The target is an N-acetyltransferase from Paenibacillus: MMRQIPLDDVQAVLELLALQTTAYLVEAGLIGYKDIPPLRDSPLTLRCSKETFTGYYVNDREEGREELAGAIAWEEKGTELTITRMMVHSRHFRQGIASALIRHALTTNPQAGRFVVSTGEANLPAVRLYEKFGFHRTGKRTIAPSIALVTFEKIRGIQ

The starting antibody Fv, its heavy (HC) and light (LC) chains each numbered sequentially: VH: QVQLVQSGAEVKKPGASVKVSCKASGYTFTDFSIHWVRQAPGQGLEWMGWIFPEDGSTNFAQIFQGRVTLTRDTSISTAYMDLNRLKSDDTAVYYCARLRIPLYWGGIIGDDVWGAGTTVTVSS VL: DIQMTQSPSSLSASVGDRVTITCQASQDILRNLNWYQQQPGKAPKLLIYDASRLETGVPSRFSGSGSGTDFTFTISSLQPEDIGTYYCQQDYDDYTFGGGTKLEIK

Modelled complex:
Amino acid sequence: MMRQIPLDDVQAVLELLALQTTAYLVEAGLIGYKDIPPLRDSPLTLRCSKETFTGYYVNDREEGREELAGAIAWEEKGTELTITRMMVHSRHFRQGIASALIRHALTTNPQAGRFVVSTGEANLPAVRLYEKFGFHRTGKRTIAPSIALVTFEKIRGIQ
Amino acid sequence: QVQLVQSGAEVKKPGASVKVSCKASGYTFTDFSIHWVRQAPGQGLEWMGWIFPEDGSTNFAQIFQGRVTLTRDTSISTAYMDLNRLKSDDTAVYYCARLRIPLYWGGIIGDDVWGAGTTVTVSS
Amino acid sequence: DIQMTQSPSSLSASVGDRVTITCQASQDILRNLNWYQQQPGKAPKLLIYDASRLETGVPSRFSGSGSGTDFTFTISSLQPEDIGTYYCQQDYDDYTFGGGTKLEIK
């Protein structure tokens, strides 16, 4: 079940922060740089974010409660949508959650003519995932020694 | 608000060295490279190199290899550019900049931020 | 280092004219190409990044296109405040600038 995460709800923000910490520790390991900015977020910094967050929720069979298993975040600028965060809890890997989140972003934003995303070049699972969804590489930028970001774009309406 | 504040103008003789400082504020200094760009009077922009403050790693334009040294002090969020064996054609305005990077990691906006420039004059 | 060849080196145009500046990279740089404006006595100002993306607050009369080695910057209708020098800059590997185009109003 996917729905927008209400950033004015303290419990929702705390759950998002817990997911973000787990997911970005995995990315930090993949790119070889552990002090990445999402790992310094607080409840306040998330509440003040201008991003739209959509969560992927699964049922906790033991407690009958929903668990936030993944999230995607984006920002809009005109007809351009930039995917700014992609998170899947490590306990829920290989369940198609990242694919579902990307598909949701692409299908629920019909006004967007261009989708943009960047990820670490060394994050091969993310690179392969974006390529699977028709994103193609449009740029590469070294941001630190041995750390490069690759930028992908998907253009809607090239029929 | 993100700022880069540079040290004041310098007058040097040929053969001397100069050290220009660039103090950052309003963001996490160690997250972004600091670039150095110079501009001689009436000339274009010339990229010199960058330093990554977290580990002090550097990269230089080929023409500046061996003459420029980039350093930083993370305790005061300050980057430094040292240019040695100065010649009259090193007379220029020297800028520090945090150049834009792609939106990534929670909407981190690495907007372009430039210092006001430091004039270095090399004359006999 | 990646060499950036920018042309023309200078340009004189009237208010309302369409202005076009080109930039060639010595190798494929994908879309890692930025356009800067510099007015006398000021630091450079980023106008366009990633070849075609407009920086926040930049008027829509400015545009960029291209990929690979050939890039174009356009002002659709020149305004008096657009006077200055324009630079392309690649950020694929290093951060080298083109030679600049000085734009003057007739």

All structures and outcomes here are computed predictions, untested by experiment.

## Trial 1

Problem: LC Leu30 rests against target Thr138 and Gly139, while LC Tyr95 grazes target Arg141 and Thr142. What does LC L30I/Y95T do?

Solution: Predicted affinity is lower, so the start remains the working design. No reliable pose emerges to explain why.

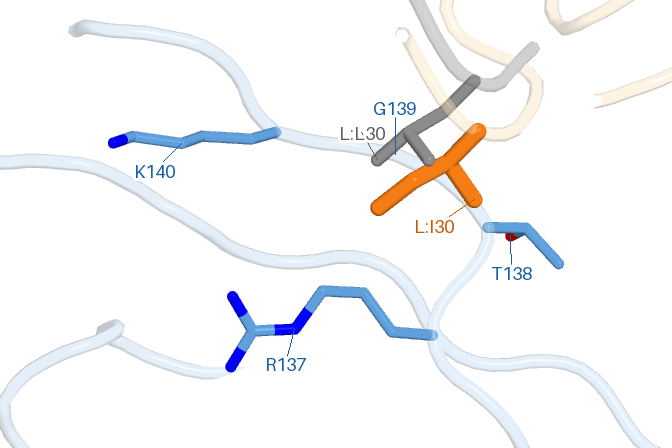
LC L30I beside target Thr138 and Gly139, with the old side chain gray, the new orange and target residues blue. The close-ups each come from a single predicted structure, whose polar contacts are dashed; the description keeps to bonds found in a majority of the models.

## Trial 2

Problem: HC Glu54 brushes target Tyr33, HC Ile101 meets target Arg141, and HC Ile109 has no steady partner. How does HC E54Y/I101G/I109D fare?

Solution: It underperforms in silico and is dropped. Its placement is uncertain, leaving the cause open.

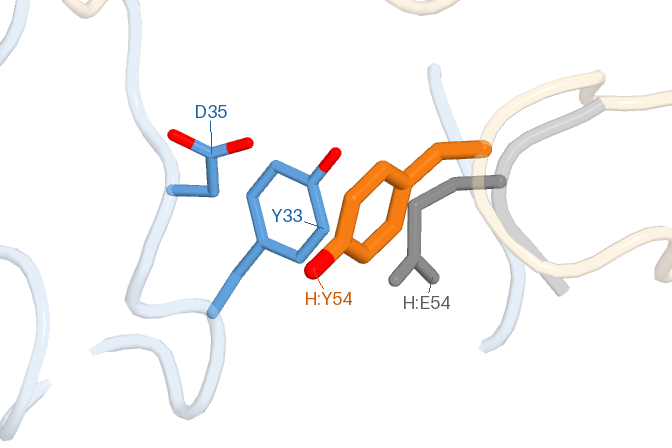
HC E54Y, overlaid on the earlier pose, near target Tyr33 and Asp35.

## Trial 3

Problem: Target Arg40 grazes HC Thr28 and salt-bridges HC Asp31; HC Gly107 skims target Glu51, Glu75 and Thr84. What about HC T28E/D31W/G107Y?

Solution: Predicted affinity is much higher, and all three swaps are kept. HC Glu28 takes over the salt bridge, HC Trp31 covers target Tyr33, Ile36, Pro37 and Ile147, and HC Tyr107 lies against target Pro37, Pro38 and Asp41. Burying nonpolar surface while preserving the charge pair probably helps.

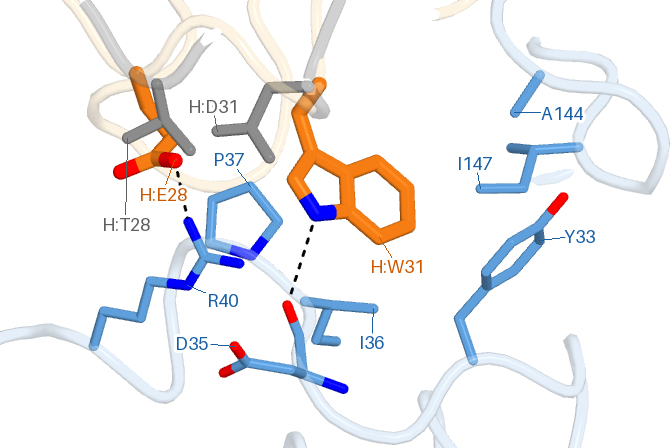
HC T28E/D31W with target Tyr33, Ile36, Pro37 and Arg40.

## Trial 4

Problem: HC Ile101 now touches target Ile143, HC Gly106 pairs backbones with target Thr84, and LC Arg53 salt-bridges target Glu80. What follows from HC I101R/G106I with LC R53Y?

Solution: The predicted effect is strongly negative, with no dependable pose. Losing the charge pair or crowding the glycine site could be responsible.

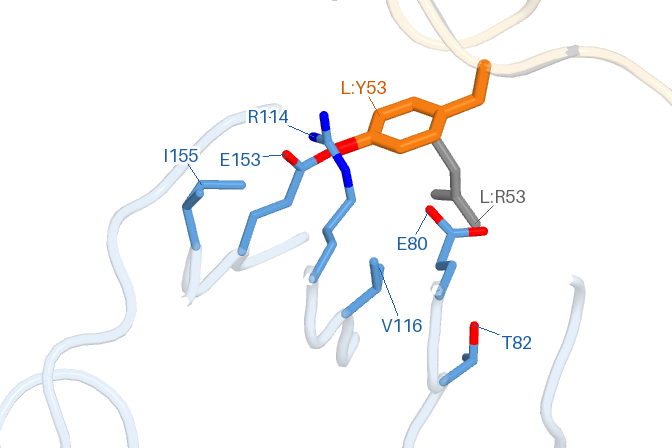
LC R53Y, overlaid on the earlier pose, near target Glu80 and Val116.

## Trial 5

Problem: HC Thr30 brushes target Arg40, LC Arg31 holds target Thr138, and LC Asp91 salt-bridges target Arg141. What does HC T30S with LC R31K/D91S do?

Solution: It underperforms the working design in silico. HC Ser30 hydrogen-bonds target Arg40 and LC Lys31 salt-bridges target Glu153, but LC Ser91 offers target Arg141 only a hydrogen bond. That lost charge may outweigh the gains.

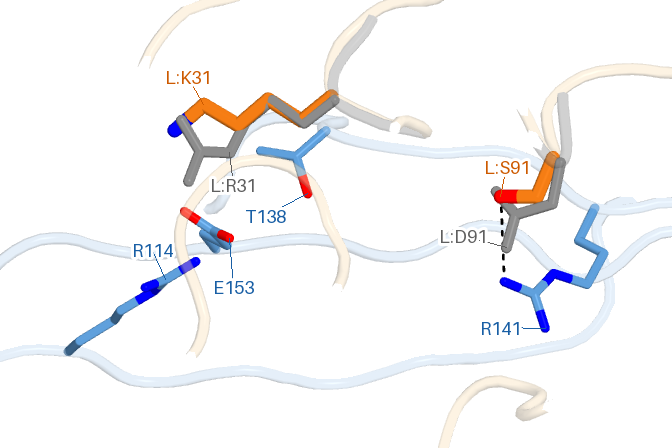
LC R31K/D91S with target Thr138, Arg141 and Glu153.

## Trial 6

Problem: HC Glu54 lies against target Tyr33, and LC Arg31 holds target Thr138 near the like-charged target Arg114. How does HC E54Y with LC R31K fare?

Solution: The predicted effect is positive, and both swaps stay. HC Tyr54 keeps the Tyr33 contact, while LC Lys31 adds a salt bridge to target Glu153. Aromatic packing, charge pairing or both may contribute.

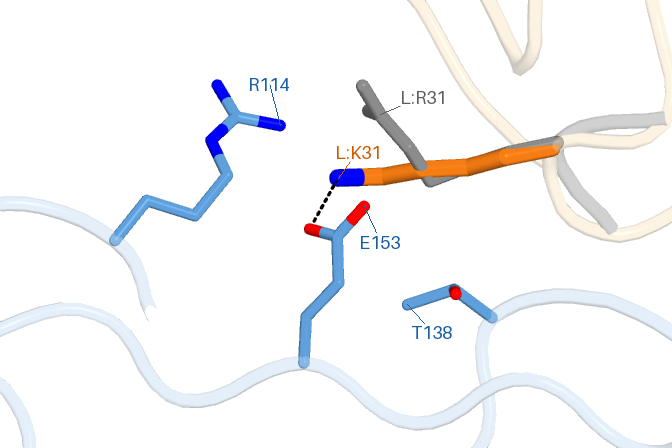
LC R31K with target Arg114, Thr138 and Glu153.

## Trial 7

Problem: HC Tyr104 hydrogen-bonds target Glu27 and Gly120, HC Trp105 nestles among target Tyr24, Ile31, Ile36, Pro37 and Pro38, and HC Tyr107 bonds to target Pro37's backbone. What about HC Y104W/W105F/Y107F?

Solution: Predicted affinity is far lower. The tyrosines' hydrogen bonds vanish, and HC Phe105 cedes the target isoleucines to HC Trp104. These rings seem not to be interchangeable.

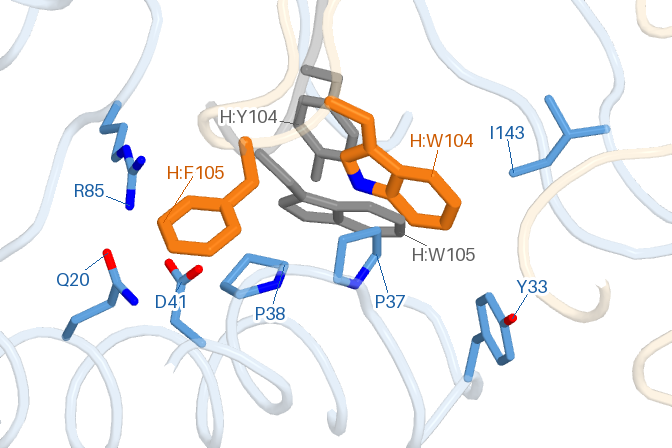
HC Y104W/W105F with target Tyr33, Pro38, Arg85 and Ile143.

## Trial 8

Problem: HC Tyr104 also touches target Ser118, Thr119 and Leu149, and HC Gly106 bonds to target Thr84's backbone. What comes of HC Y104I/G106L?

Solution: It greatly underperforms in silico. HC Ile104 keeps the packing without the hydrogen bonds, and HC Leu106 presses on target Thr84 and Arg85 without the backbone bond. Either loss could matter.

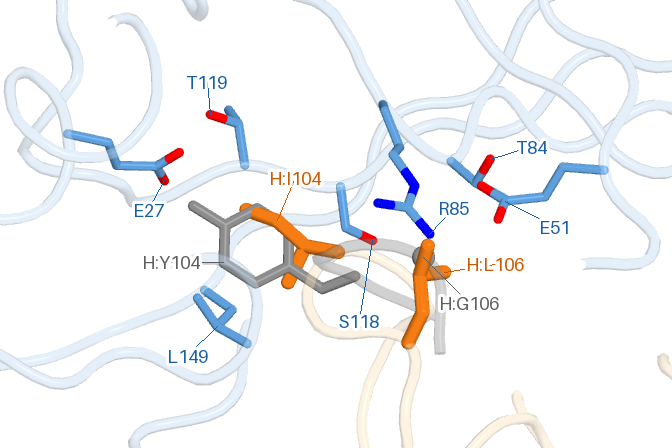
HC Y104I/G106L with target Glu27, Thr84, Arg85 and Ser118.

## Trial 9

Problem: HC Tyr104 bonds to target Glu27 and Gly120, LC Leu30 covers target Thr138 and Gly139, and LC Thr56 grazes target Lys77. What does HC Y104V with LC L30V/T56N do?

Solution: The predicted effect is strongly negative. LC Asn56 hydrogen-bonds target Lys77, but both valines reach less of the target, which together may cost more.

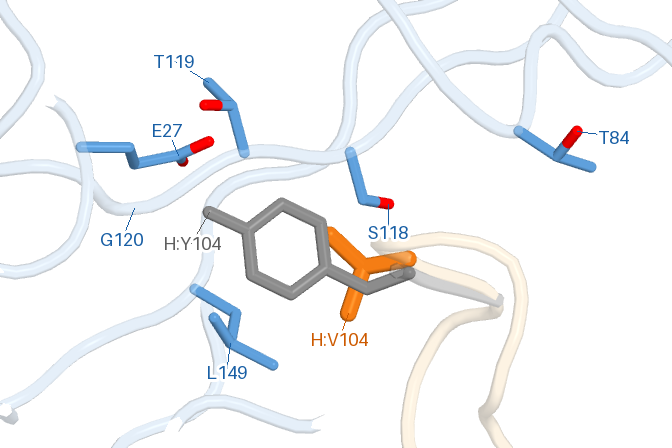
HC Y104V with target Glu27, Ser118 and Leu149.

## Trial 10

Problem: LC Lys31 pairs with target Glu153, LC Asn32 hydrogen-bonds target Lys140's backbone, and LC Thr56 skims target Lys77. How does LC K31T/N32G/T56W fare?

Solution: Predicted affinity is much lower, and the pose is unresolved. Removing both polar anchors is a plausible cause.

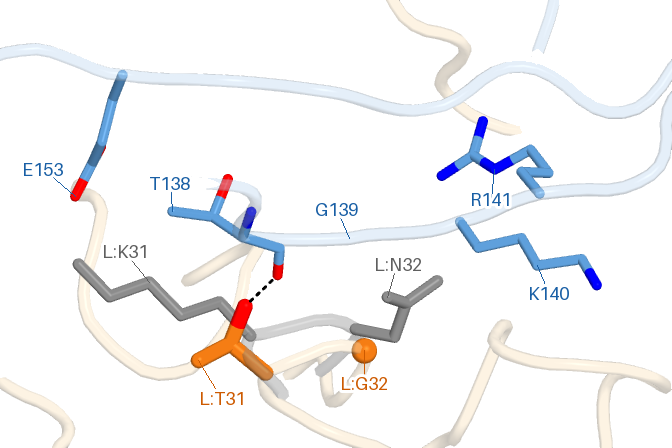
LC K31T/N32G with target Thr138, Lys140 and Glu153.

## Trial 11

Problem: LC Asn32 bonds to target Lys140's backbone, and LC Ser52 to target Arg114. What follows from LC N32E/S52E?

Solution: It underperforms heavily in silico, without a trustworthy pose. Despite the basic neighbors, glutamate may fit poorly because its side chain cannot donate a hydrogen bond as asparagine's can.

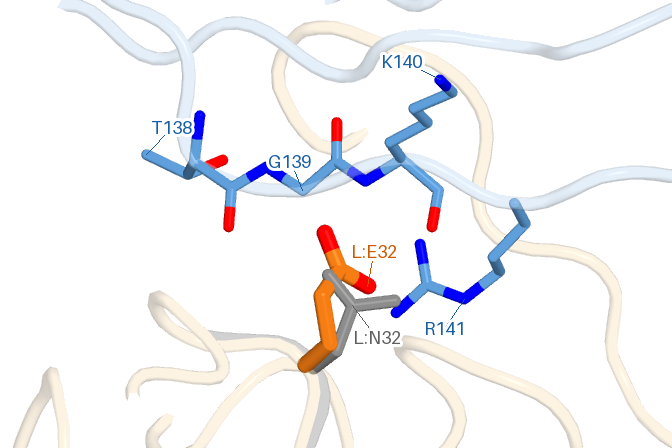
LC N32E, overlaid on the earlier pose, near target Lys140 and Arg141.

## Trial 12

Problem: HC Pro102 touches target Arg141 and Leu149, HC Leu103 meets target Thr82 and Thr84, and LC Asn32 holds target Lys140's backbone. What about HC P102L/L103R with LC N32D?

Solution: The predicted effect is sharply negative. No pose is convincing, so a loosened loop or buried charge is only a guess.

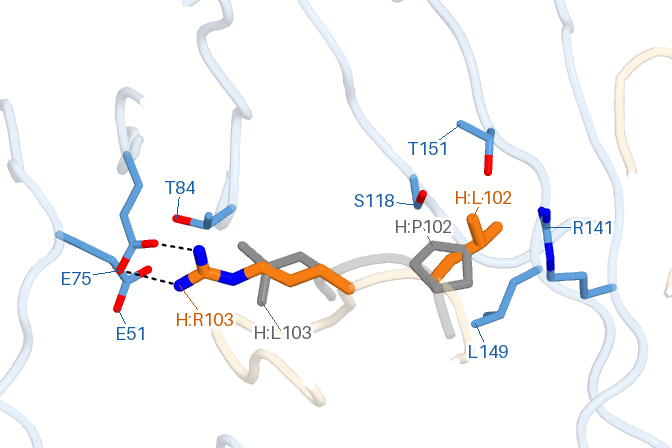
HC P102L/L103R with target Thr84, Arg141 and Leu149.

## Trial 13

Problem: HC Ile101 touches target Ile143, HC Leu103 meets target Thr82 and Thr84, and HC Tyr104 bonds to target Glu27 and Gly120. What does HC I101F/L103I/Y104V do?

Solution: It outperforms the working design in silico and replaces it. HC Phe101 adds target Leu149, HC Ile103 keeps both threonines, and HC Val104 touches only target Ser118. The tyrosine's hydrogen bonds thus appear dispensable here, suggesting that accompanying swaps shaped trial 9.

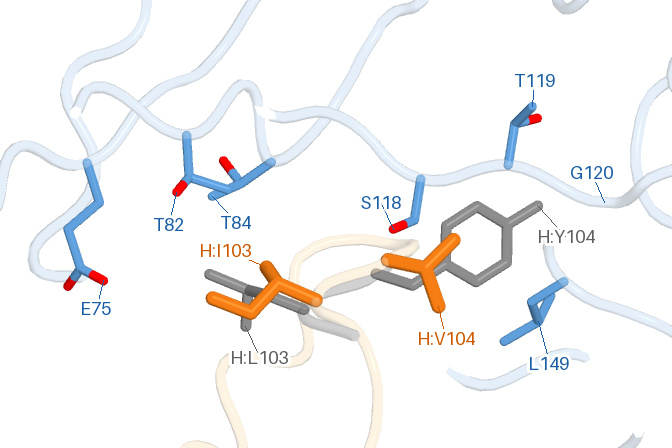
HC L103I/Y104V with target Thr82, Thr84 and Ser118.

## Trial 14

Problem: HC Tyr54 leans on target Tyr33, and LC Asn32 engages target Gly139 and Lys140. How does HC Y54R with LC N32F fare?

Solution: Predicted affinity is far lower, with no settled pose. Losing the aromatic contact or asparagine's hydrogen bond could explain it.

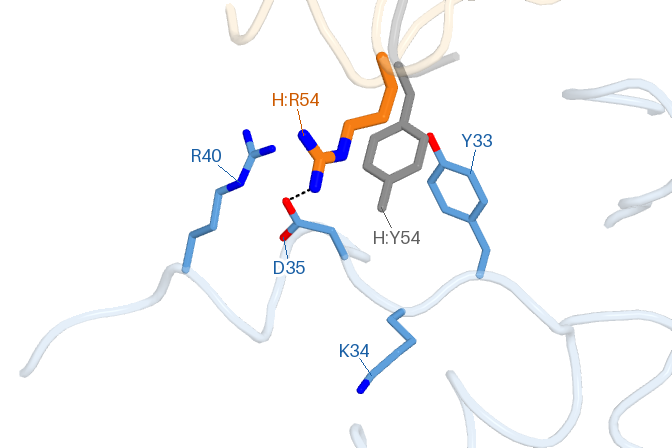
HC Y54R with target Tyr33 and Asp35.

## Trial 15

Problem: HC Phe101 contacts target Ile143 and Leu149, while framework LC Tyr49 grazes target Lys77. What comes of HC F101G with LC Y49L?

Solution: The predicted effect is positive, and both swaps are kept. Each new residue merely brushes target Arg141, which explains little. The interface may resettle: HC Trp105 gains target Tyr33 and HC Tyr107 hydrogen-bonds target Asp41, although HC Trp31 loses contacts.

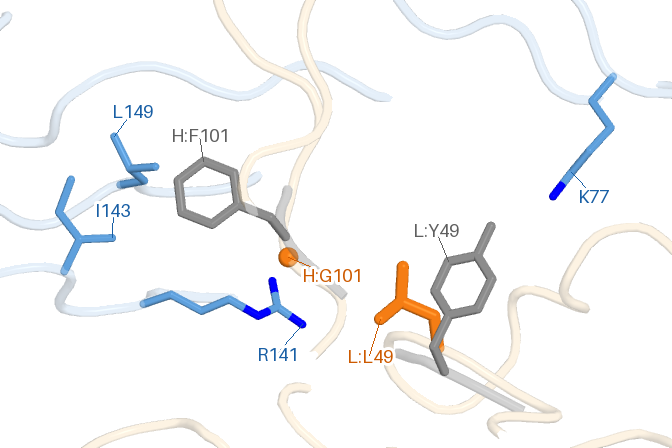
HC F101G and LC Y49L with target Lys77, Arg141, Ile143 and Leu149.

## Trial 16

Problem: HC Tyr54 covers target Tyr33 and Asp35, HC Gly106 pairs backbones with target Thr84, and LC Leu30 spans target Arg137 to Gly139. What about HC Y54Q/G106D with LC L30I?

Solution: It underperforms greatly in silico and cannot be placed reliably. Any side chain at HC 106 may disturb the backbone pairing, though no trial isolates this.

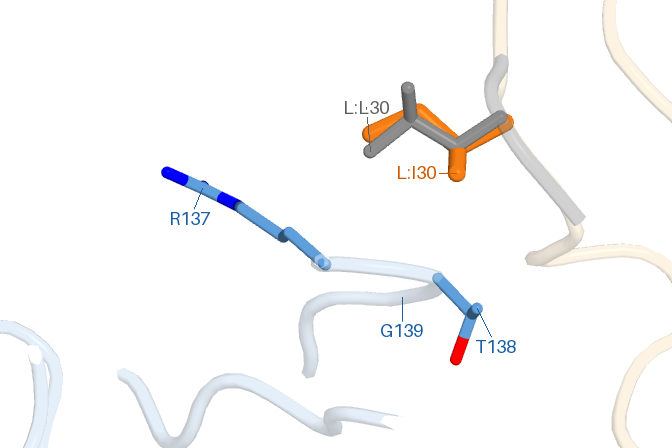
LC L30I with target Arg137, Thr138 and Gly139.

## What the predictions favor

The best design comes from trial 15, with much higher predicted affinity than the start. It carries HC T28E/D31W/E54Y/I101G/L103I/Y104V/G107Y and LC R31K/Y49L.

Its sequence: VH: QVQLVQSGAEVKKPGASVKVSCKASGYEFTWFSIHWVRQAPGQGLEWMGWIFPYDGSTNFAQIFQGRVTLTRDTSISTAYMDLNRLKSDDTAVYYCARLRGPIVWGYIIGDDVWGAGTTVTVSS VL: DIQMTQSPSSLSASVGDRVTITCQASQDILKNLNWYQQQPGKAPKLLILDASRLETGVPSRFSGSGSGTDFTFTISSLQPEDIGTYYCQQDYDDYTFGGGTKLEIK

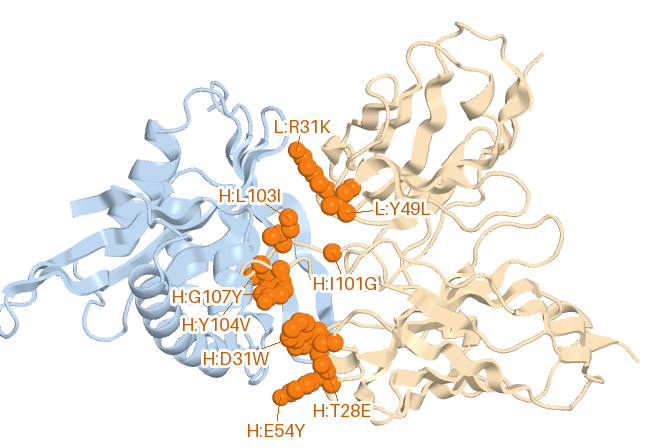
The final complex, with the target pale blue, the binder pale orange and changed side chains as orange spheres.

The predictions favor aromatics at HC 31, 54, 105 and 107 against the target surface around Tyr33, Ile36, Pro37 and Pro38, and nonpolar HC Pro102 and Ile103 against its strands. HC 101 and 104 can be small, depending on accompanying swaps.

They also favor complementary charges: HC Glu28 for target Arg40, LC Lys31 for target Glu153, LC Arg53 for target Glu80, and LC Asp50 and Asp91 for target Arg141.

They disfavor removing the charge at LC 53 or 91, shrinking HC Trp105, and replacing HC Gly106, LC Leu30 or LC Asn32. Every variant doing so has lower predicted affinity, though each also carries other swaps.